# Side-chain swaps in a nanobody against an AcrR family regulator

The target is an AcrR family transcriptional regulator from Micrococcales: MSLIKDDGNDADAPEPDAPAPKHRRRGEDLEIALLDAAWEEFKAVGFYDLTIDAVAQRAGTSRAVLYRRWPGKVELVAAAARHVILKGRGPAPEPTGSLREDLIEMMRWANRTDVRTLIDATQHVGIYLAGEGLTFADIRQLFMQGRPVRSFSPIELAVQRGEVDPRNVTARTASLPFDLFRHEVILNAQPLSDETINEIVDDIVLPLLTRKRDDA

The starting nanobody, numbered sequentially like the target, is: QVQLQESGGGLVQAGGSLRLSCAASGHTDDISSMGWFRQAPGKEREFVGAIDWLSGETSYADSVKDRFTISRDNAKNTVYLEMNNLKPEDTAVYYCAARVDGFGFDGFGYFKYYWGQGTQVTVSS

Co-folded model of the target and the binder:
Amino acid sequence: MSLIKDDGNDADAPEPDAPAPKHRRRGEDLEIALLDAAWEEFKAVGFYDLTIDAVAQRAGTSRAVLYRRWPGKVELVAAAARHVILKGRGPAPEPTGSLREDLIEMMRWANRTDVRTLIDATQHVGIYLAGEGLTFADIRQLFMQGRPVRSFSPIELAVQRGEVDPRNVTARTASLPFDLFRHEVILNAQPLSDETINEIVDDIVLPLLTRKRDDA
Amino acid sequence: QVQLQESGGGLVQAGGSLRLSCAASGHTDDISSMGWFRQAPGKEREFVGAIDWLSGETSYADSVKDRFTISRDNAKNTVYLEMNNLKPEDTAVYYCAARVDGFGFDGFGYFKYYWGQGTQVTVSS
Repeated sequence: MSLIKDDGNDADAPEPDAPAPKHRRRGEDLEIALLDAAWEEFKAVGFYDLTIDAVAQRAGTSRAVLYRRWPGKVELVAAAARHVILKGRGPAPEPTGSLREDLIEMMRWANRTDVRTLIDATQHVGIYLAGEGLTFADIRQLFMQGRPVRSFSPIELAVQRGEVDPRNVTARTASLPFDLFRHEVILNAQPLSDETINEIVDDIVLPLLTRKRDDA
Repeated sequence: QVQLQESGGGLVQAGGSLRLSCAASGHTDDISSMGWFRQAPGKEREFVGAIDWLSGETSYADSVKDRFTISRDNAKNTVYLEMNNLKPEDTAVYYCAARVDGFGFDGFGYFKYYWGQGTQVTVSS
């Protein structure tokens, strides 16, 4: 499960009466605070000058708390970048039974990230980590660490419904909606319009995924 | 890479039963689900059923629901397809598939399938 999801901002509402085990809520609040502190430190000093100690100090905690969650600053900065991309989006959309509608709604959901934040978290972090010898593929892999995507996949559900021949699903075609979304944001420094989203889905992604295969 | 080895195909009379097996080897840590697809001559490859590798939850195509059962053996990285009350329409090459997840930008995961070589199931009338 990219198990995340949405950390709905209101999900942290206090529980006035229950002595319920709060470690899960405290753990989530602590993780958010640590990632926010890491992002602010990255923006302030950049990757090379960022230290785990400085992040711990900014967050009001110890370096041991950080190392328990992230083995080093590469992992921490990647986790912080992913966190800020998802922050403020609210819950991911629910499946509708239609590949077209699901893709459009997921792109609208992705549009909720402020463009400056999206560019900083994807391009500027990527430039620093490439200086450490990582490819963009390595950086994308780090975005995945610790949090699998939750079970909803528009493309897989479409395969199960028979809307998409599974042979049409490759690493390229499955990633294509996101690759095109990122390209448009970088190129124009603006959120995608509904017209652009519809063009990506209707003119490119759907024809590729729903194409009929010739039997050989 | 993930390698899949299928077994158990063959010829069976209508109304009969058959059990397919598929063992995964290689880099299996990222497998999120395993399952089965089938392809009859002149037709598209279609979903038969799958099992989530961690939770054990199953899903099935409507055409095989209540006749086919998927199960797994995590210790052997093996998925099974038990096919009952077979019909001539079930004649196809059955392919084992393993879904391996990757993650895309903004929380959309991408994934890919690894495929077995297929095993022929023929149901005679």

All structures and binding outcomes here come from computation, and none has been measured.

## R99F

Does R99F reduce predicted binding relative to the template, the best design so far?

Result: No, predicted binding holds. In the binder's CDR3, Arg99 forms a salt bridge with target Glu156. Phenylalanine keeps the contact without the charge. The pose shifts, and binder Ser33 gains a hydrogen bond to Glu156, which may compensate. The starting design remains the template.

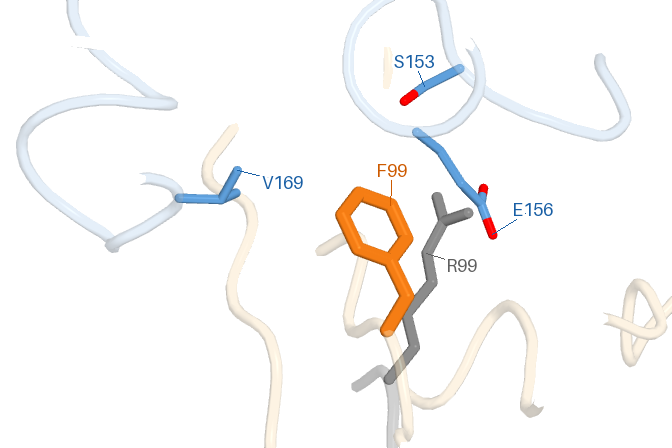
R99F near target Ser153, Glu156 and Val169, with the old side chain gray, the new one orange and target residues blue. Only one of the repeated predictions is pictured each time, with dashes for its possible hydrogen bonds; a bond that most other predictions lack is treated as absent in the text.

## F111T

Is the effect of F111T on predicted affinity positive, negative or null?

Result: Strongly negative. CDR3's Phe111 rests against target Ile155, Glu156 and Val169, and the mutant has no reliable pose. Small, polar threonine probably cannot cover this largely hydrophobic patch. The template keeps Phe111.

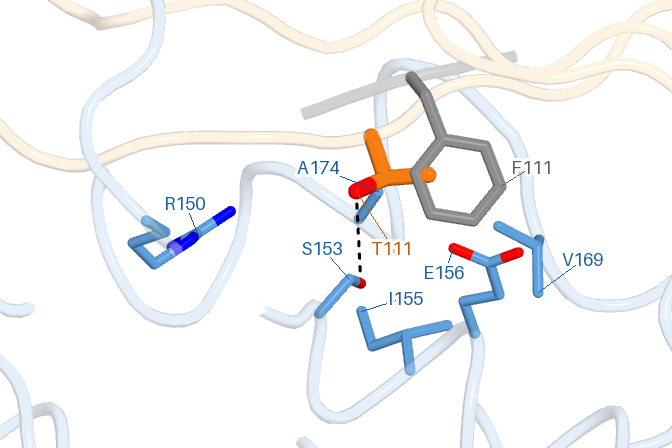
F111T beside target Ile155, Glu156 and Val169.

## G102N

How would you describe the impact of G102N on modelled binding?

Result: Negligible, most likely. The pose moves, but asparagine at this CDR3 position only grazes target Met144, as glycine does. The swap is not kept.

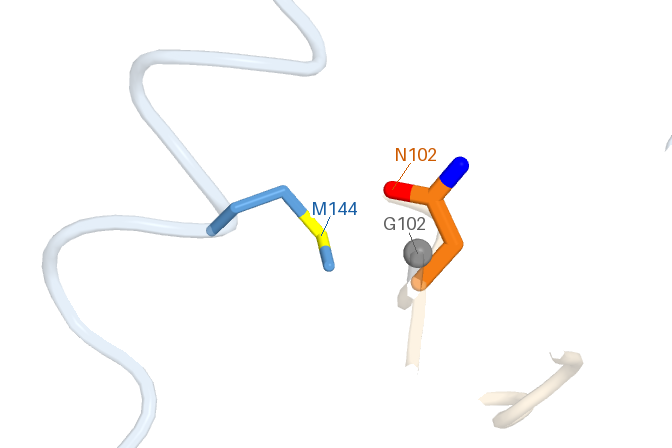
G102N beside target Met144.

## G107S/F108V

Should we expect G107S/F108V to leave binding intact, or change it?

Result: Leave it intact, by prediction. In CDR3, Ser107 loses glycine's faint contacts, while Val108 retains target Met106 but loses Phe178. The pose shifts and binder Asp52 gains a salt bridge to target Arg150, perhaps offsetting the smaller side chain. The template is unchanged.

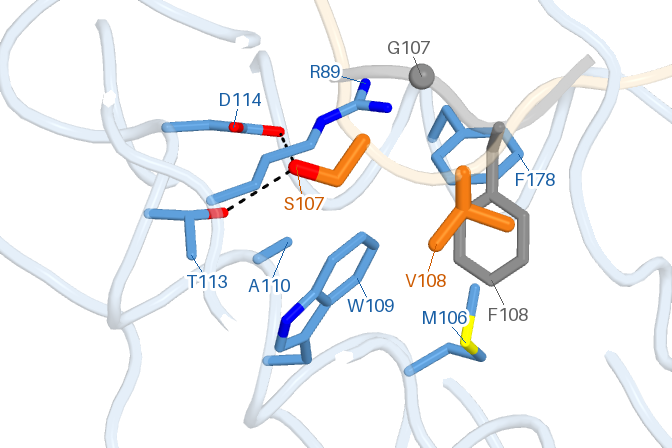
G107S/F108V with target Arg89, Met106, Trp109 and Phe178.

## D30S/G104T

Is the D30S/G104T mutant a poorer predicted binder than the template?

Result: No, it is predicted to be better. Position 30 in CDR1 has no lasting target contact before or after. In CDR3, Thr104 reaches target Phe178, which glycine does not. Covering that ring plausibly helps, although neither swap is tested alone. This mutant becomes the template.

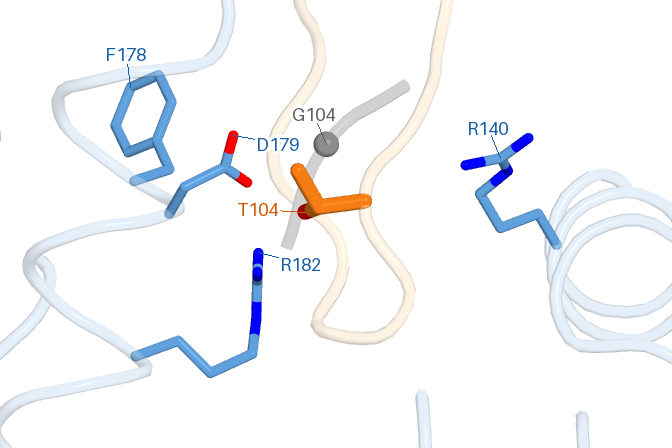
G104T with target Arg140, Phe178 and Arg182.

## G102Y

Does G102Y reduce computed binding?

Result: No, computed binding increases. Gly102 has no stable contact in this template, whereas tyrosine lies against target Met144. Nearby, binder Phe105 trades target Ile139 for Phe136. A large ring seems to supply packing that the shorter asparagine did not. Tyr102 joins the template.

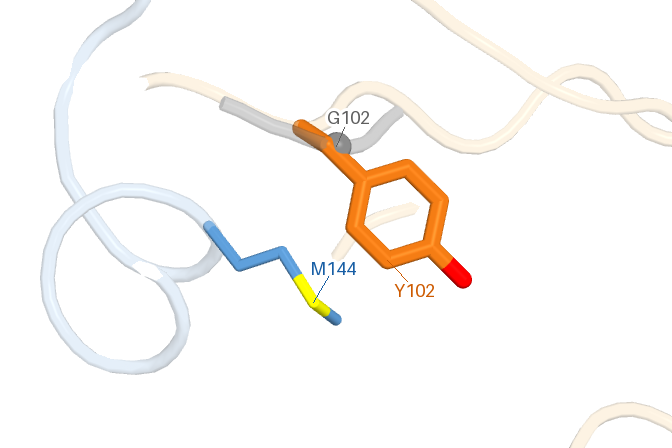
G102Y beside target Met144.

## F108Y/Y113N

Is the predicted effect of F108Y/Y113N positive, negative or null?

Result: Negative, by a wide margin, and no dependable pose emerges. In the template's CDR3, Phe108 sits among target Arg89, Ala110, Phe178 and Phe181, while Tyr113 covers Val159, Pro166 and Val169. An added hydroxyl may be awkward at the first site, and asparagine may leave the second exposed. Either could be responsible, and both are dropped.

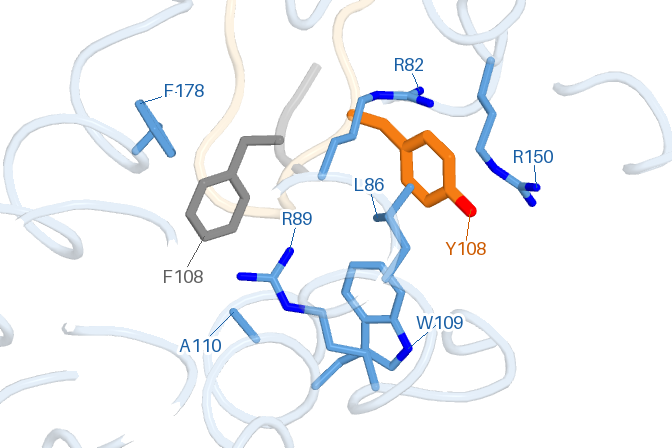
F108Y among target Arg89, Trp109, Ala110 and Phe178.

## R99D/F111V

How would you describe the impact of R99D/F111V on predicted binding?

Result: Very negative, most likely. The model cannot place this mutant with confidence. Aspartate would put a negative charge near target Glu156, and valine would cover less of Ile155 and Val169. Since F111T alone has a similar effect, losing the ring may be enough. The template stands.

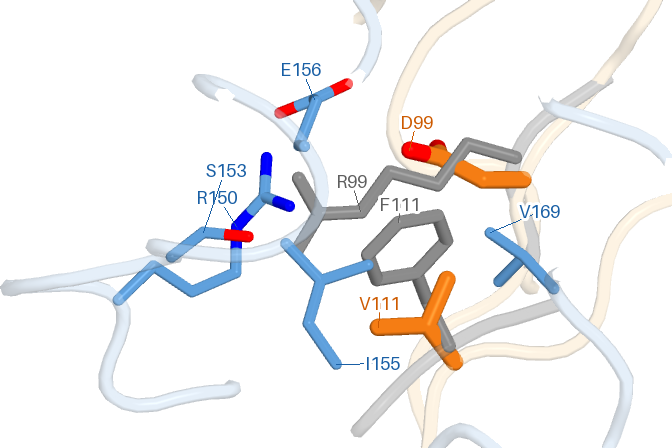
R99D/F111V laid onto the template's pose, near target Arg150, Ile155, Glu156 and Val169.

## D106I

Should we expect D106I to preserve binding, or change it?

Result: Change it, much for the worse in the prediction. CDR3's Asp106 forms a salt bridge with target Arg182 and hydrogen-bonds through its backbone to Arg89. With isoleucine, no convincing pose is found. A hydrophobic side chain cannot pair with arginine, which likely explains the drop. Asp106 stays.

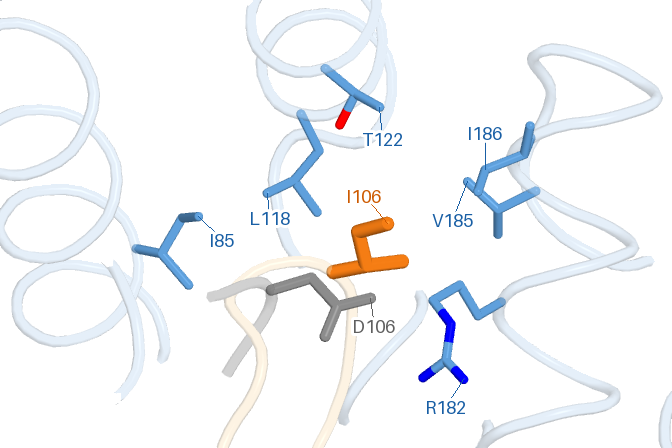
D106I with target Ile85, Leu118, Thr122 and Arg182.

## D52N/G107M

Is D52N/G107M a poorer modelled binder than the template?

Result: Yes, far poorer, and its modelled pose is unreliable. Asparagine removes the charge that pairs CDR2's Asp52 with target Arg150. Gly107 brushes target Arg82, Leu86, Arg89 and Trp109, where methionine may be too bulky even though serine was tolerated earlier. The two effects cannot be separated, and neither swap is kept.

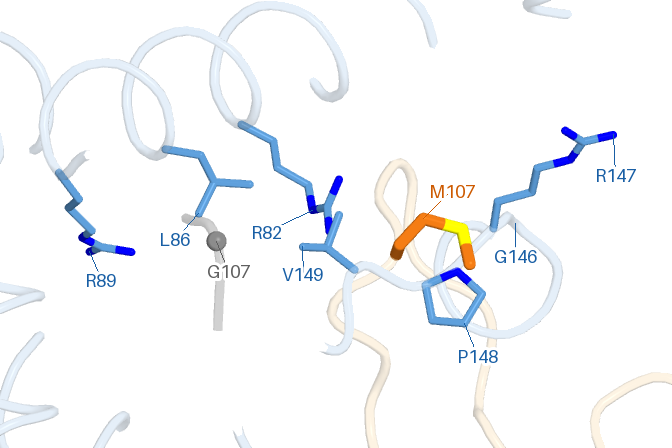
G107M laid onto the template's pose, near target Arg82, Leu86 and Arg89.

## G109S/K112E

Does G109S/K112E weaken predicted binding?

Result: No, predicted binding strengthens. Both swaps lie in CDR3. Ser109, like glycine, only skims target Phe178. Lys112 hardly reaches target Ala171, but Glu112 settles against Thr170 and Ala171 and hydrogen-bonds to the latter's backbone. A carboxylate can accept a bond from a backbone NH, which lysine cannot.

Binder Tyr102 also gains target Arg140 and Gln141, and Thr104 gains a backbone hydrogen bond to Arg82, so the benefit may be spread along the loop. Both swaps enter the template.

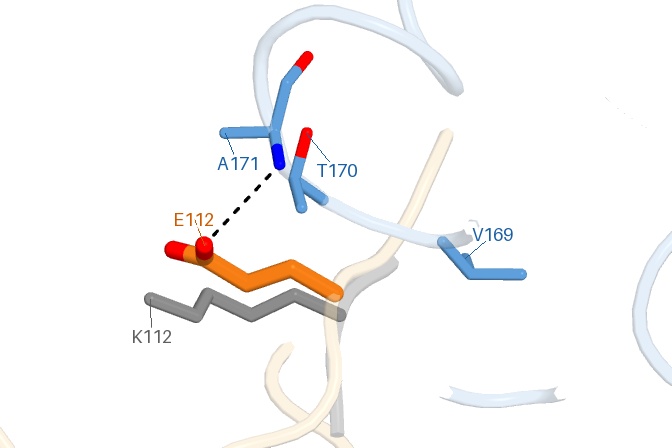
K112E beside target Val169, Thr170 and Ala171.

## Y102F/E112K

Is the effect of Y102F/E112K on computed affinity positive, negative or null?

Result: Negative. Phe102 keeps target Arg140 but loses Gln141, and Lys112 gives up the hydrogen bond to Ala171. Binder Tyr110 also loses its hydrogen bond to Arg140. This fits a role for the tyrosine hydroxyl, the glutamate or both. The template retains Tyr102 and Glu112.

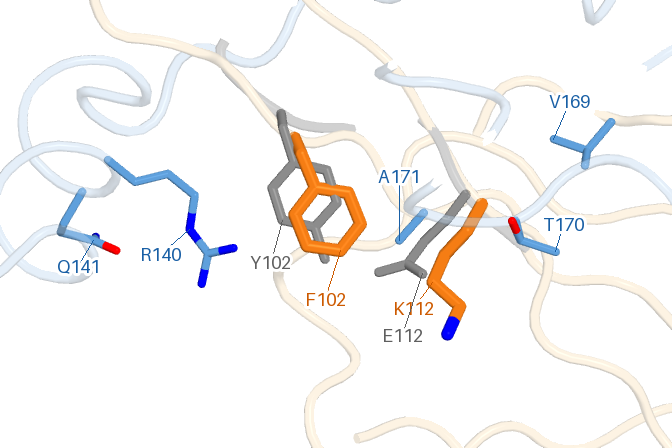
Y102F/E112K with target Arg140, Gln141, Thr170 and Ala171.

## S55M/D101Y

How would you describe the impact of S55M/D101Y on modelled binding?

Result: Negative, most likely. Met55 in CDR2 makes only glancing contact with target Arg150, and Tyr101 in CDR3 merely brushes Met144, Ser153 and Glu156. The original residues also touch little or nothing. Binder Tyr102 exchanges target Gln141 for Met144, but the contacts offer no clear explanation. The template stays.

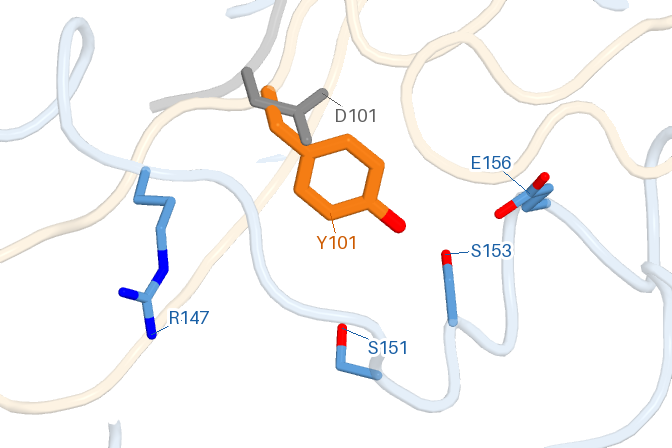
D101Y near target Arg147, Ser151, Ser153 and Glu156.

## R99V/D101E

Should we expect R99V/D101E to leave binding intact, or change it?

Result: Change it, for the worse in the model. Val99 loses the salt bridge and scarcely reaches target Glu156, while Glu101 adds no firm contact. Binder Tyr102 and Phe103 lose target Gln141 and Arg82, respectively. Because phenylalanine was tolerated at 99, reach may matter more than charge, though Glu101 could also be the cause. Neither swap is kept.

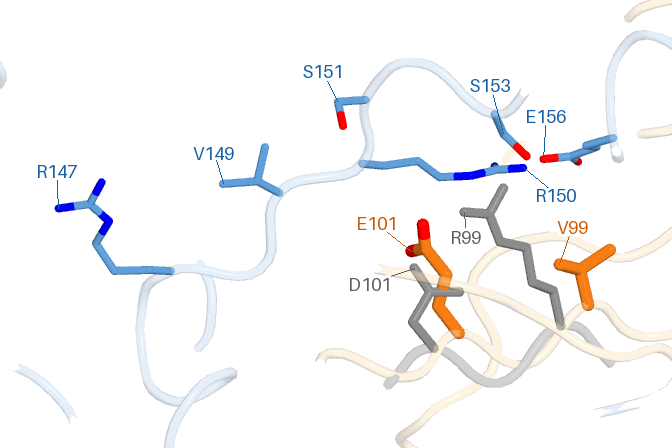
R99V/D101E near target Val149, Arg150 and Glu156.

## D52S/Y113I

Is D52S/Y113I a poorer predicted binder than the template?

Result: Yes, it is predicted to be much poorer, with no trustworthy pose. Asp52 only grazes target Arg150 in this template, so suspicion falls more on Tyr113. Isoleucine is hydrophobic but may not span target Val159, Pro166 and Val169 as a ring does. Neither swap is tested alone, and the template stands.

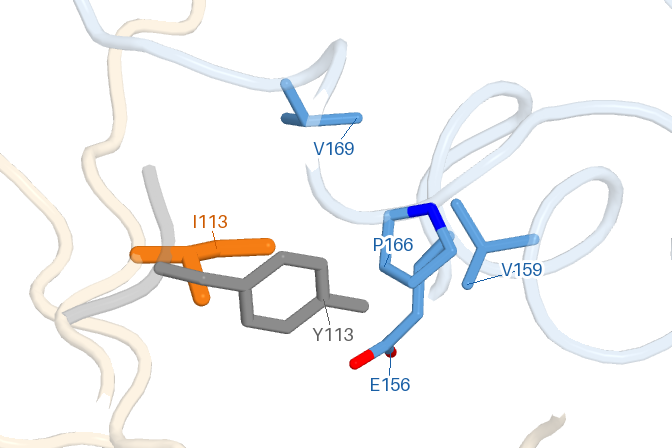
Y113I laid onto the template's pose, near target Val159, Pro166 and Val169.

## The final design

The best design carries D30S/G102Y/G104T/G109S/K112E. It has a confidently modelled interface and is predicted to bind far better than the start.

Its sequence is: QVQLQESGGGLVQAGGSLRLSCAASGHTDSISSMGWFRQAPGKEREFVGAIDWLSGETSYADSVKDRFTISRDNAKNTVYLEMNNLKPEDTAVYYCAARVDYFTFDGFSYFEYYWGQGTQVTVSS

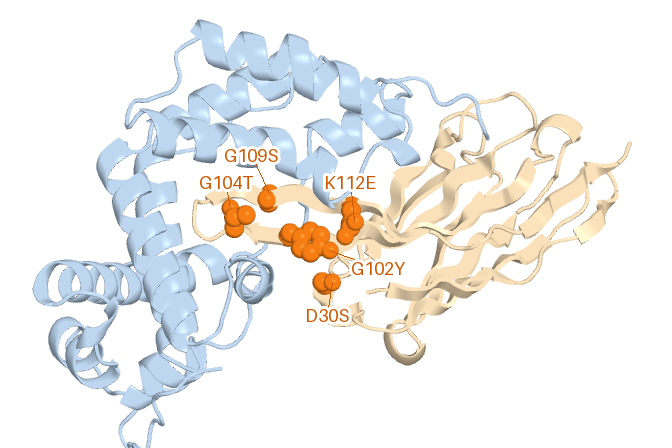
The final complex, with the target pale blue, the binder pale orange and side chains that differ from the start as orange spheres.

## What this target wants

The predictions favor an aromatic-rich CDR3 spread over the target's helices and adjoining loops. Binder Phe111, against target Ile155 and Val169, is the best-supported ring. Tyr113 over Val159 and Pro166 also looks important, though it is only changed in pairs. Tyrosine suits position 102, near target Arg140 and Gln141. Binder Phe103, Phe105, Tyr110 and several framework residues add contacts but are never varied.

Acidic side chains are favored at binder position 106, facing target Arg182, and probably at 112, beside the backbone of Ala171. Position 99 appears to need enough length to reach target Glu156. Thr104 and Ser30, which ends up hydrogen-bonded to target Gln141, are favored as a pair.

The predictions argue against shrinking Phe111 or making position 106 hydrophobic. Evidence from paired swaps also suggests caution about replacing Tyr113 or Asp52, altering Asp101, adding bulk at 107 or putting a hydroxyl on Phe108.